# A nanobody interface with CutA

Our target is the cation tolerance protein CutA, from Betaproteobacteria.

Target sequence: MLFNRPKLIITTLPKNKCKLFIGELLNQRLIACANIIDNVQSMYWWKNKITTDSETIVMMKTTKKKIKGIKNFFLLNHPYETPELIVLNVHAEQKYLEWMIKETDNNG

Starting nanobody, numbered sequentially along the chain: QVQLQESGGGLVQAGGSLRLSCAASGRTFLIVAMGWFRQAPGTEREFVAAIRWSNGKTYYADSVKGRFTISIDKAKNTVYLQMNSLKPEDTAVYYCAAKVPSDSREAKTYWGQGTQVTVSS

This is the structural model for those sequences.
Amino acid sequence: MLFNRPKLIITTLPKNKCKLFIGELLNQRLIACANIIDNVQSMYWWKNKITTDSETIVMMKTTKKKIKGIKNFFLLNHPYETPELIVLNVHAEQKYLEWMIKETDNNG
Amino acid sequence: QVQLQESGGGLVQAGGSLRLSCAASGRTFLIVAMGWFRQAPGTEREFVAAIRWSNGKTYYADSVKGRFTISIDKAKNTVYLQMNSLKPEDTAVYYCAAKVPSDSREAKTYWGQGTQVTVSS
Repeated sequence: MLFNRPKLIITTLPKNKCKLFIGELLNQRLIACANIIDNVQSMYWWKNKITTDSETIVMMKTTKKKIKGIKNFFLLNHPYETPELIVLNVHAEQKYLEWMIKETDNNG
Repeated sequence: QVQLQESGGGLVQAGGSLRLSCAASGRTFLIVAMGWFRQAPGTEREFVAAIRWSNGKTYYADSVKGRFTISIDKAKNTVYLQMNSLKPEDTAVYYCAAKVPSDSREAKTYWGQGTQVTVSS
């Protein structure tokens, strides 16, 4: 039960990197699904200047037991040097939670 | 620029061991992380293991944890993958990767040409 708690992960990355990034996470059963929100304007400090660019928000549904694996995946697979990895505790309707657990089960 | 050269692949029976090496050359002082990916025919390239250059922290895919060990020799700019208790499912081309900062938030990833590992049953 505690290992199957639903989690929502938010990250950002360049649009042209999303398909491969998400595909690898799905293939390794680290996430159940991802939603892609494109054409996001981002503002942040970079090398002492306020920088504006366009990027993509990716929202990923997973379970608590996969969080360490996702952190491991990000080190070399995420295109940013310091990637956004925000983890939210969420409630999921029981049938949806069961689906998330099934899709993140490596034992198939 | 960074160049990567893998070595140590080969044919081994299930239960056996292999040690992969990846030597980095060029502007190696820029490397922040190195690691290994693998790709079997008909599949996407899959993360295996990584190590952070500055502090040696290691990261493993669930499928290899406890069987594979990643390590570095900073003096030789070389990363190693010790693969024990090999299974036929570990059969793949193994690629070395290095993550390097760039002028933007995007890091650059450099790849080796790959080394074949074949595990017979």

Everything we say about structures and binding comes from computed predictions rather than measurements.

## The nanobody's face against the target helix

We begin with two changes to the starting design, our reference: G35S in CDR1 and A50V in CDR2. G35 only grazes the target's L76, while A50 rests against target L75 and L76. The variant scores below the reference. The model can no longer place it reliably, perhaps because these leucines leave little room for larger side chains, though either change could be responsible.

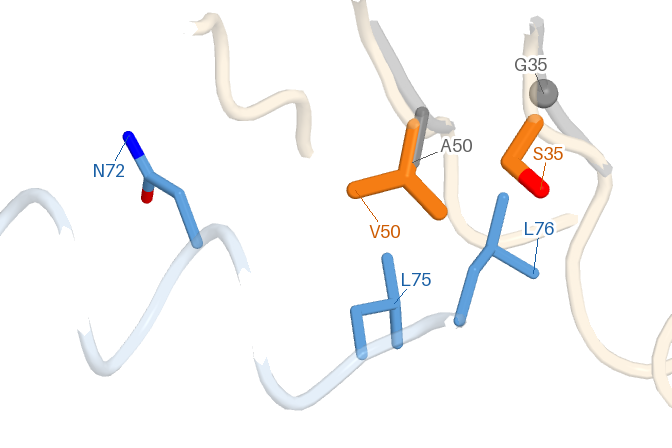
A50V and G35S, overlaid on the earlier pose near target N72, L75 and L76, with old side chains gray, new ones orange and target residues blue. Dashes in these pictures mark polar contacts in a single prediction; the description keeps to bonds found in a majority of the models.

Next come M34R in CDR1 and Y59N in CDR2. M34 hardly reaches target L76, and Y59 lies against target N72 and L75. This pair scores level with the reference, which we keep. R34 stays marginal, and N59 holds on to N72 but loses L75, suggesting that the aromatic ring is not essential.

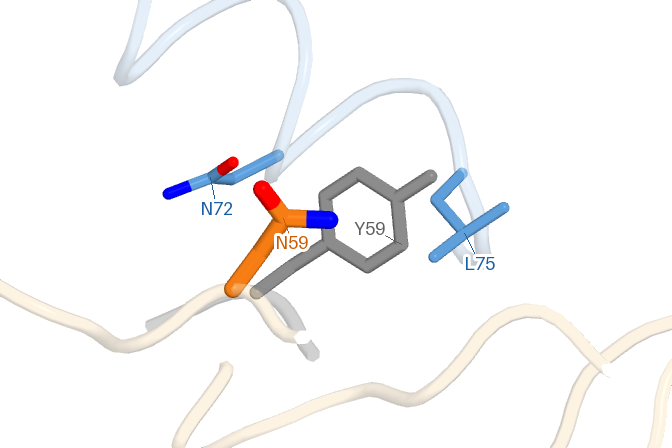
Y59N beside target N72 and L75.

## CDR3 and the neighbouring loops

Now we try D103F and A107M in CDR3. D103 hydrogen-bonds through its backbone to target W46, while A107 pairs backbones with target P79 and touches target E81. By the model, the variant is less likely to bind. No dependable pose emerges. Backbone bonds need precise spacing, which either bulky replacement might disturb.

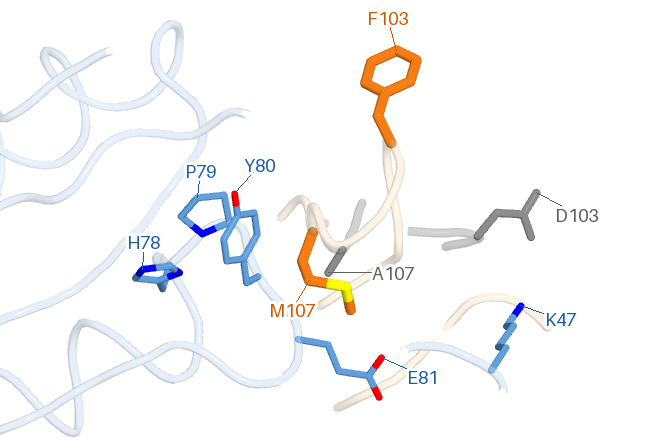
A107M and D103F near target K47, H78, P79, Y80 and E81.

Trial 4 puts three leucines into CDR2: A50L, I51L and Y59L. A50 touches target L75 and L76, I51 brushes L75, and Y59 meets target N72 and L75. Together the changes are expected to hurt. The placement becomes uncertain, so adding leucine to a leucine patch is no guarantee of a fit. Crowding at position 50 would also fit the first trial, but neither isolates it.

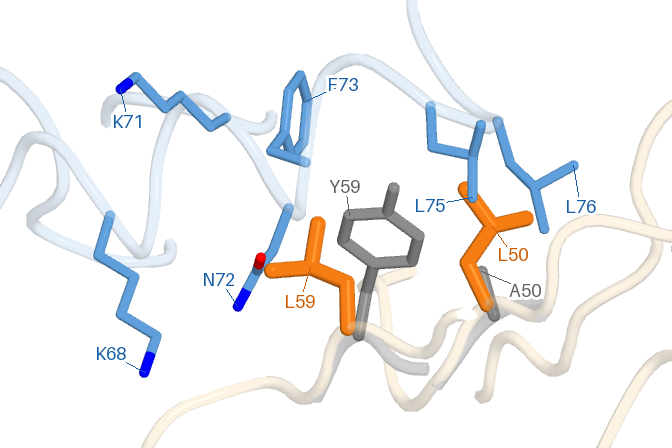
A50L and Y59L, overlaid on the earlier pose near target K68, K71, N72, F73, L75 and L76.

What about Y59E with K99F? Y59 sits on target N72 and L75. K99, in CDR3, hydrogen-bonds to the target backbone at L75, H78 and Y80 and leans on L76. The result scores below the reference, with no reliable pose. Phenylalanine cannot donate the lysine's hydrogen bonds, although the new charge at position 59 may also matter.

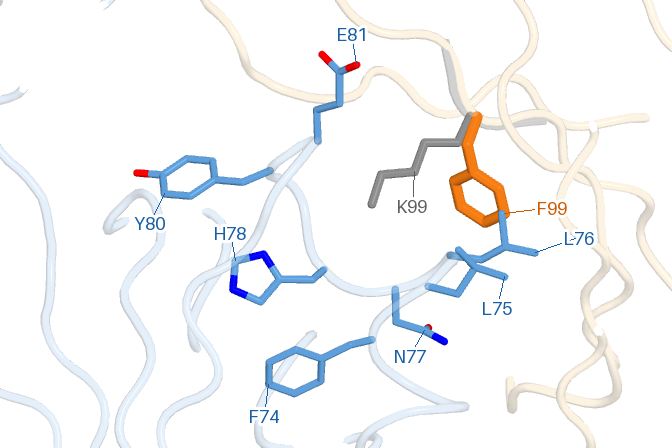
K99F, overlaid on the earlier pose near target F74, L75, L76, N77, H78, Y80 and E81.

Trial 6 combines K99W, P101E and E106D, all in CDR3. K99 makes those bonds to the target backbone, and P101 touches target E81. E106 contacts target P14 and Y80 and forms a salt bridge with target K17. The model rates this design less likely to bind and cannot settle its position. Plausibly, tryptophan is a poor substitute for lysine's flexible reach, and E101 brings like charges together.

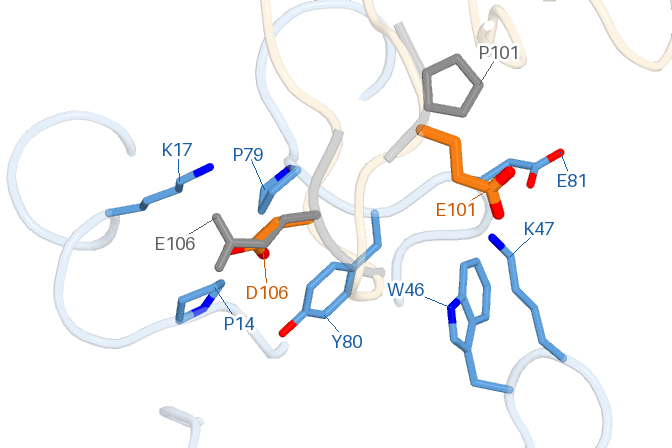
E106D and P101E near target P14, K17, W46, K47, P79, Y80 and E81.

We turn to A33L, R105S and E106N. A33, in CDR1, touches target L75, and E106 meets target P14, K17 and Y80. R105, in CDR3, nestles against target Y44, W46 and Y80, hydrogen-bonds to Y44, forms salt bridges with target D53 and E55, and pairs backbones with target E81. The combination is expected to hurt. Its pose is unresolved. Serine could replace little of the arginine's network, but three changes leave the cause open.

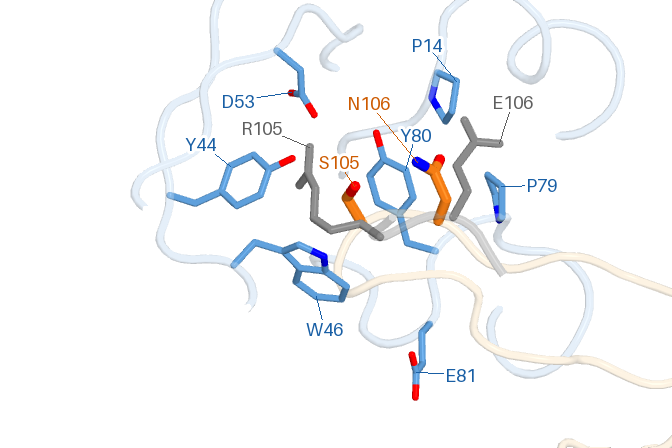
R105S and E106N, overlaid on the earlier pose near target P14, Y44, W46, D53, P79, Y80 and E81.

Now take K99F alone, at the lysine that bonds to the backbone of target L75, H78 and Y80. It scores below the reference. This single change is enough to lose a credible pose. Carbonyl oxygens are exposed where a helix ends, and the lysine's positive amine probably caps them, as neither phenylalanine nor tryptophan could.

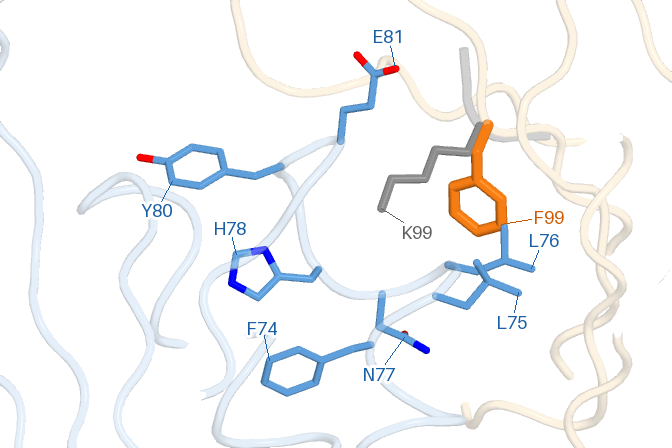
K99F, overlaid on the earlier pose beside target F74, L75, L76, N77, H78, Y80 and E81.

## The middle of CDR3

Trial 9 pairs P101E with R105P. P101 touches target E81, and R105 spans the target's aromatic cluster and its acids D53 and E55. Binding becomes less likely, by the model, and no convincing complex forms. Proline lacks both arginine's charge and a backbone NH, while E101 may be repelled by E81.

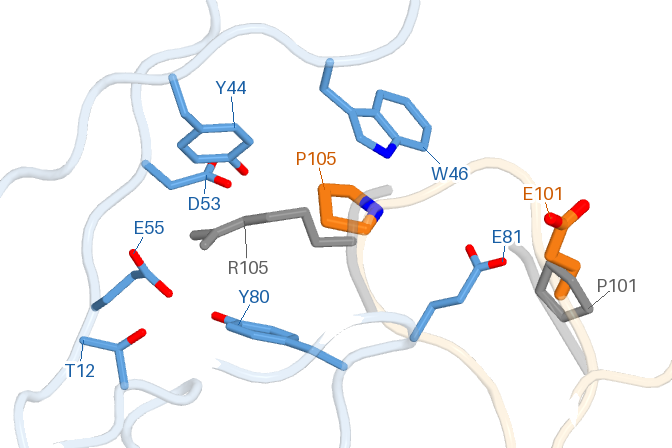
R105P and P101E near target T12, Y44, W46, D53, E55, Y80 and E81.

Next is R105E by itself, reversing the charge that meets target D53 and E55. We expect this change to hurt, since it scores below the reference. The pose is again unreliable. The likely reading is that this pocket needs a long cation, able to lie along aromatic rings and reach the acids.

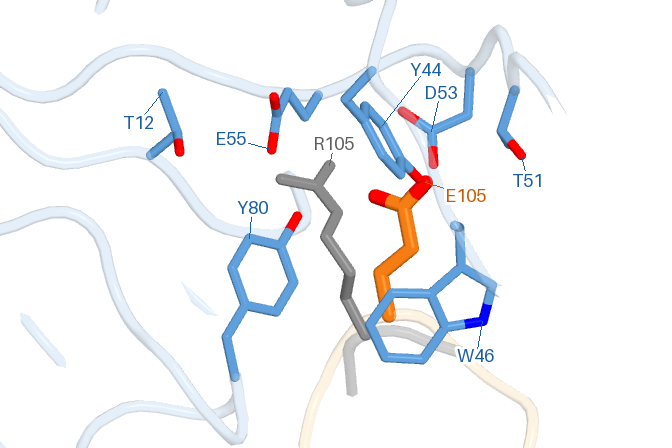
R105E, overlaid on the earlier pose near target T12, Y44, W46, T51, D53, E55 and Y80.

Then we have P101Y, R105I and E106G. The old residues contact, respectively, target E81, the target's aromatic and acidic pocket, and target P14, K17 and Y80. This trio scores below the reference and has no trustworthy placement. Isoleucine cannot form salt bridges, which fits the other replacements of R105, though its companions may contribute.

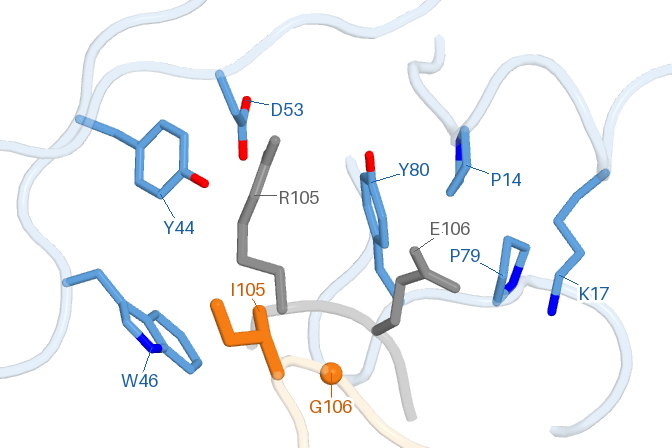
R105I and E106G, overlaid on the earlier pose near target P14, K17, Y44, W46, D53, P79 and Y80.

Trial 12 makes only E106N, replacing the glutamate that touches target P14 and Y80 and pairs with target K17. The variant scores above the reference and takes its place. N106 loses the salt bridge and merely skims target P14, P79, Y80 and E81. Elsewhere, the nanobody's Y60 backbone and D62 engage target K68, and K99 adds a bond to the backbone of target F74. Nanobody F37, A50 and Y59 lose contact with target N77, L76 and N72, respectively. Perhaps the shorter, neutral side chain lets the whole nanobody resettle. Notice that this same change was part of trial 7, where its companions evidently masked it.

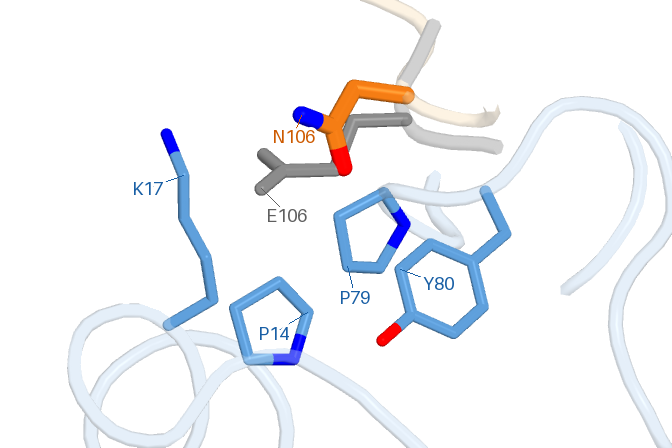
E106N near target P14, K17, P79 and Y80.

With N106 in place, we try P101L and S104G. P101 lies against target E81, while S104 has no lasting partner. The model finds this design more likely to bind, so it becomes the reference. L101 still touches E81, and G104 just reaches target W46. The backbone of nanobody R45 bonds to target Q28 and A50 regains target L76, while K99 loses target F74 and A107 loses target E81. Both changes could loosen the loop and help it seat, but we cannot separate them.

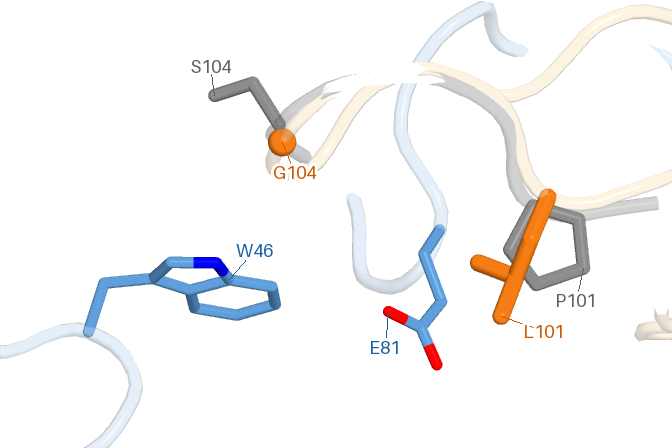
P101L and S104G near target W46 and E81.

## The flanks of R105 and the base of CDR3

Consider G35S, A107L and T109W. G35 grazes target L76, A107 pairs backbones with target P79, and T109, in CDR3, hydrogen-bonds to the backbone of L76. This design scores far below the reference and cannot be placed with confidence. All three side chains grow, and threonine's hydroxyl disappears, so crowding or a lost bond could be responsible.

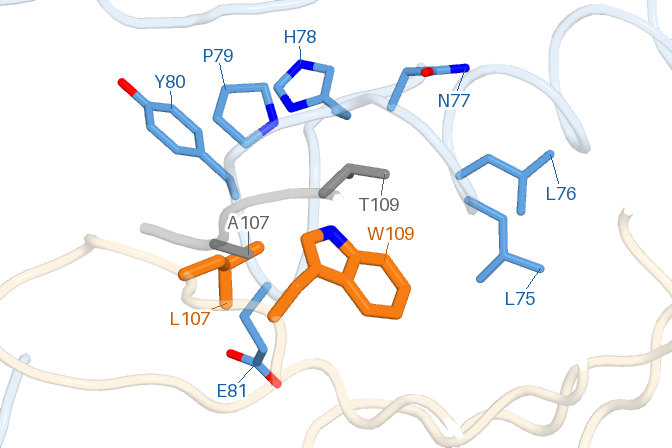
A107L and T109W near target L75, L76, N77, H78, P79, Y80 and E81.

Trial 15 introduces G104E and R105E. G104 skims target W46, and R105 fills its pocket, now also hydrogen-bonding to target Y80. These changes are expected to hurt a great deal. No reliable pose remains, probably because negative charge again faces target D53 and E55. Since R105E already scores poorly alone, we learn little about position 104.

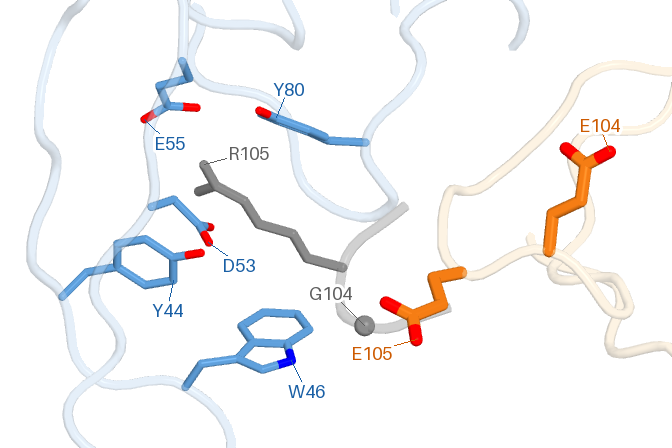
R105E and G104E, overlaid on the earlier pose near target Y44, W46, D53, E55 and Y80.

Now for G104T and T109S. G104 is in slight contact with target W46, and T109 bonds to the backbone of target L76. By the model, the variant is much less likely to bind. S109 keeps its bond, and T104 brushes target W46 and E81. However, three hydrogen bonds disappear: nanobody R45 to target Q28, K99 to target L75, and R105 to target Y80. A branched residue at 104 may distort the loop, though the methyl lost at 109 could matter too.

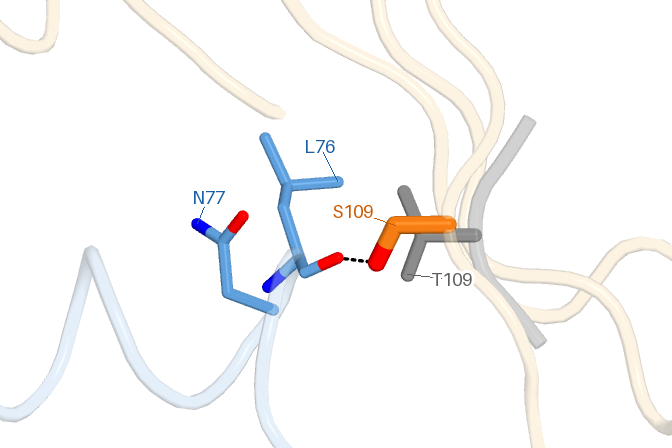
T109S beside target L76 and N77.

## CDR1 and CDR3 around target E81

We move to CDR1 for V32L, where the valine rests on target E81. The change is expected neither to help nor to hurt, and the reference stays. Leucine makes the same contact, suggesting that either aliphatic side chain fits.

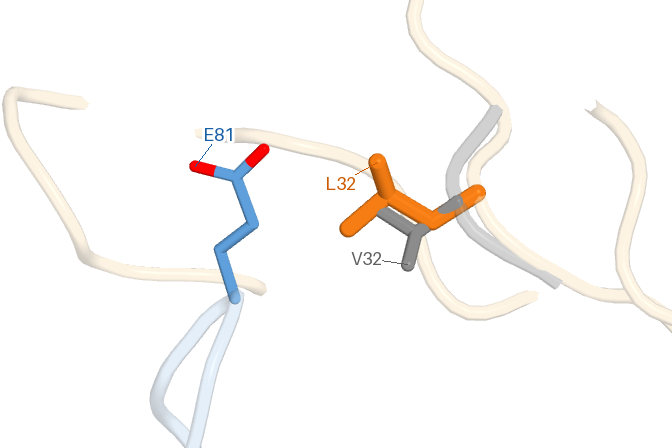
V32L beside target E81.

Trial 18 combines V32L with L101R and S102Q in CDR3. V32 and L101 both touch target E81, while S102 has no consistent contact. This design scores above the reference and replaces it. L32 and R101 both lie against E81, and R101 adds a salt bridge to it. Q102 finds no steady partner, and nanobody R45 loses its bond to target Q28. With V32L neutral alone, the new charge pair is the likeliest explanation, although it is not isolated from S102Q.

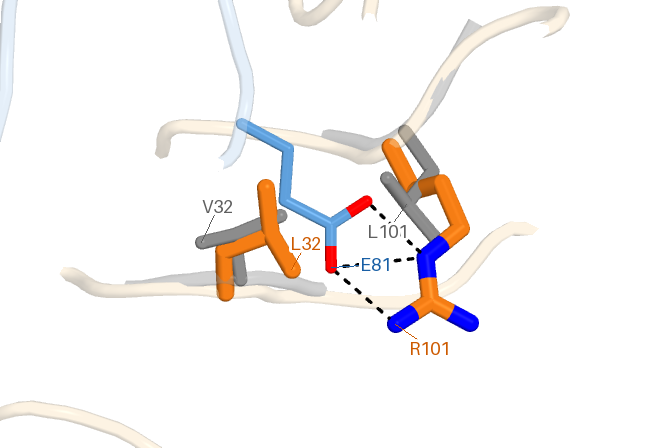
L101R and V32L beside target E81.

## What the target wants

That design is the best overall, carrying V32L, P101R, S102Q, S104G and E106N. It scores far above the start, with moderate confidence in its predicted interface.

Final nanobody: QVQLQESGGGLVQAGGSLRLSCAASGRTFLILAMGWFRQAPGTEREFVAAIRWSNGKTYYADSVKGRFTISIDKAKNTVYLQMNSLKPEDTAVYYCAAKVRQDGRNAKTYWGQGTQVTVSS

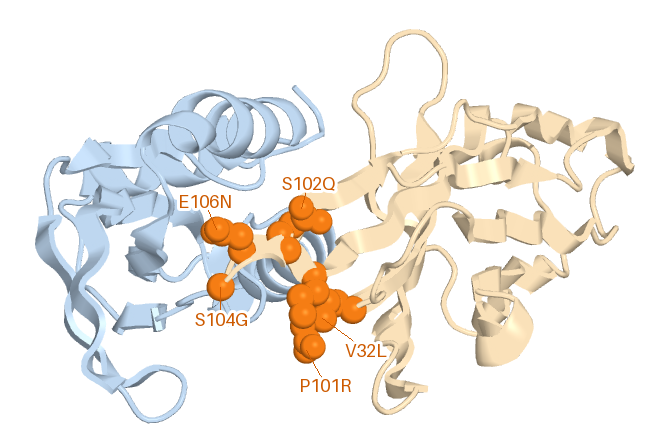
The whole final complex, with the target pale blue, the nanobody pale orange and side chains that differ from the start as orange spheres.

The predictions favor two positive anchors on the nanobody. K99 bonds to the target backbone at F74, L75, H78 and Y80, and R105 lies among target Y44, W46 and Y80 while pairing with D53 and E55. A third cation, R101, appears to suit target E81. The predictions also prefer neutral asparagine to glutamate at 106 and, less certainly, glycine at 104.

Around these, the favored designs keep small A33, G35 and A50 near target L75 and L76. They retain A107 against the backbone of target P79, and T109 bonded to that of L76. Framework F37 and F47 meet target L76 and N72, while Y60 and D62 hold target K68. Positions 32 and 59 seem more forgiving.

By the model, we should avoid aromatic replacements for K99, any loss of R105, and acids facing the target's acids. Extra bulk at nanobody positions 35, 50, 107 and 109 also looks risky, although that warning rests only on combined changes.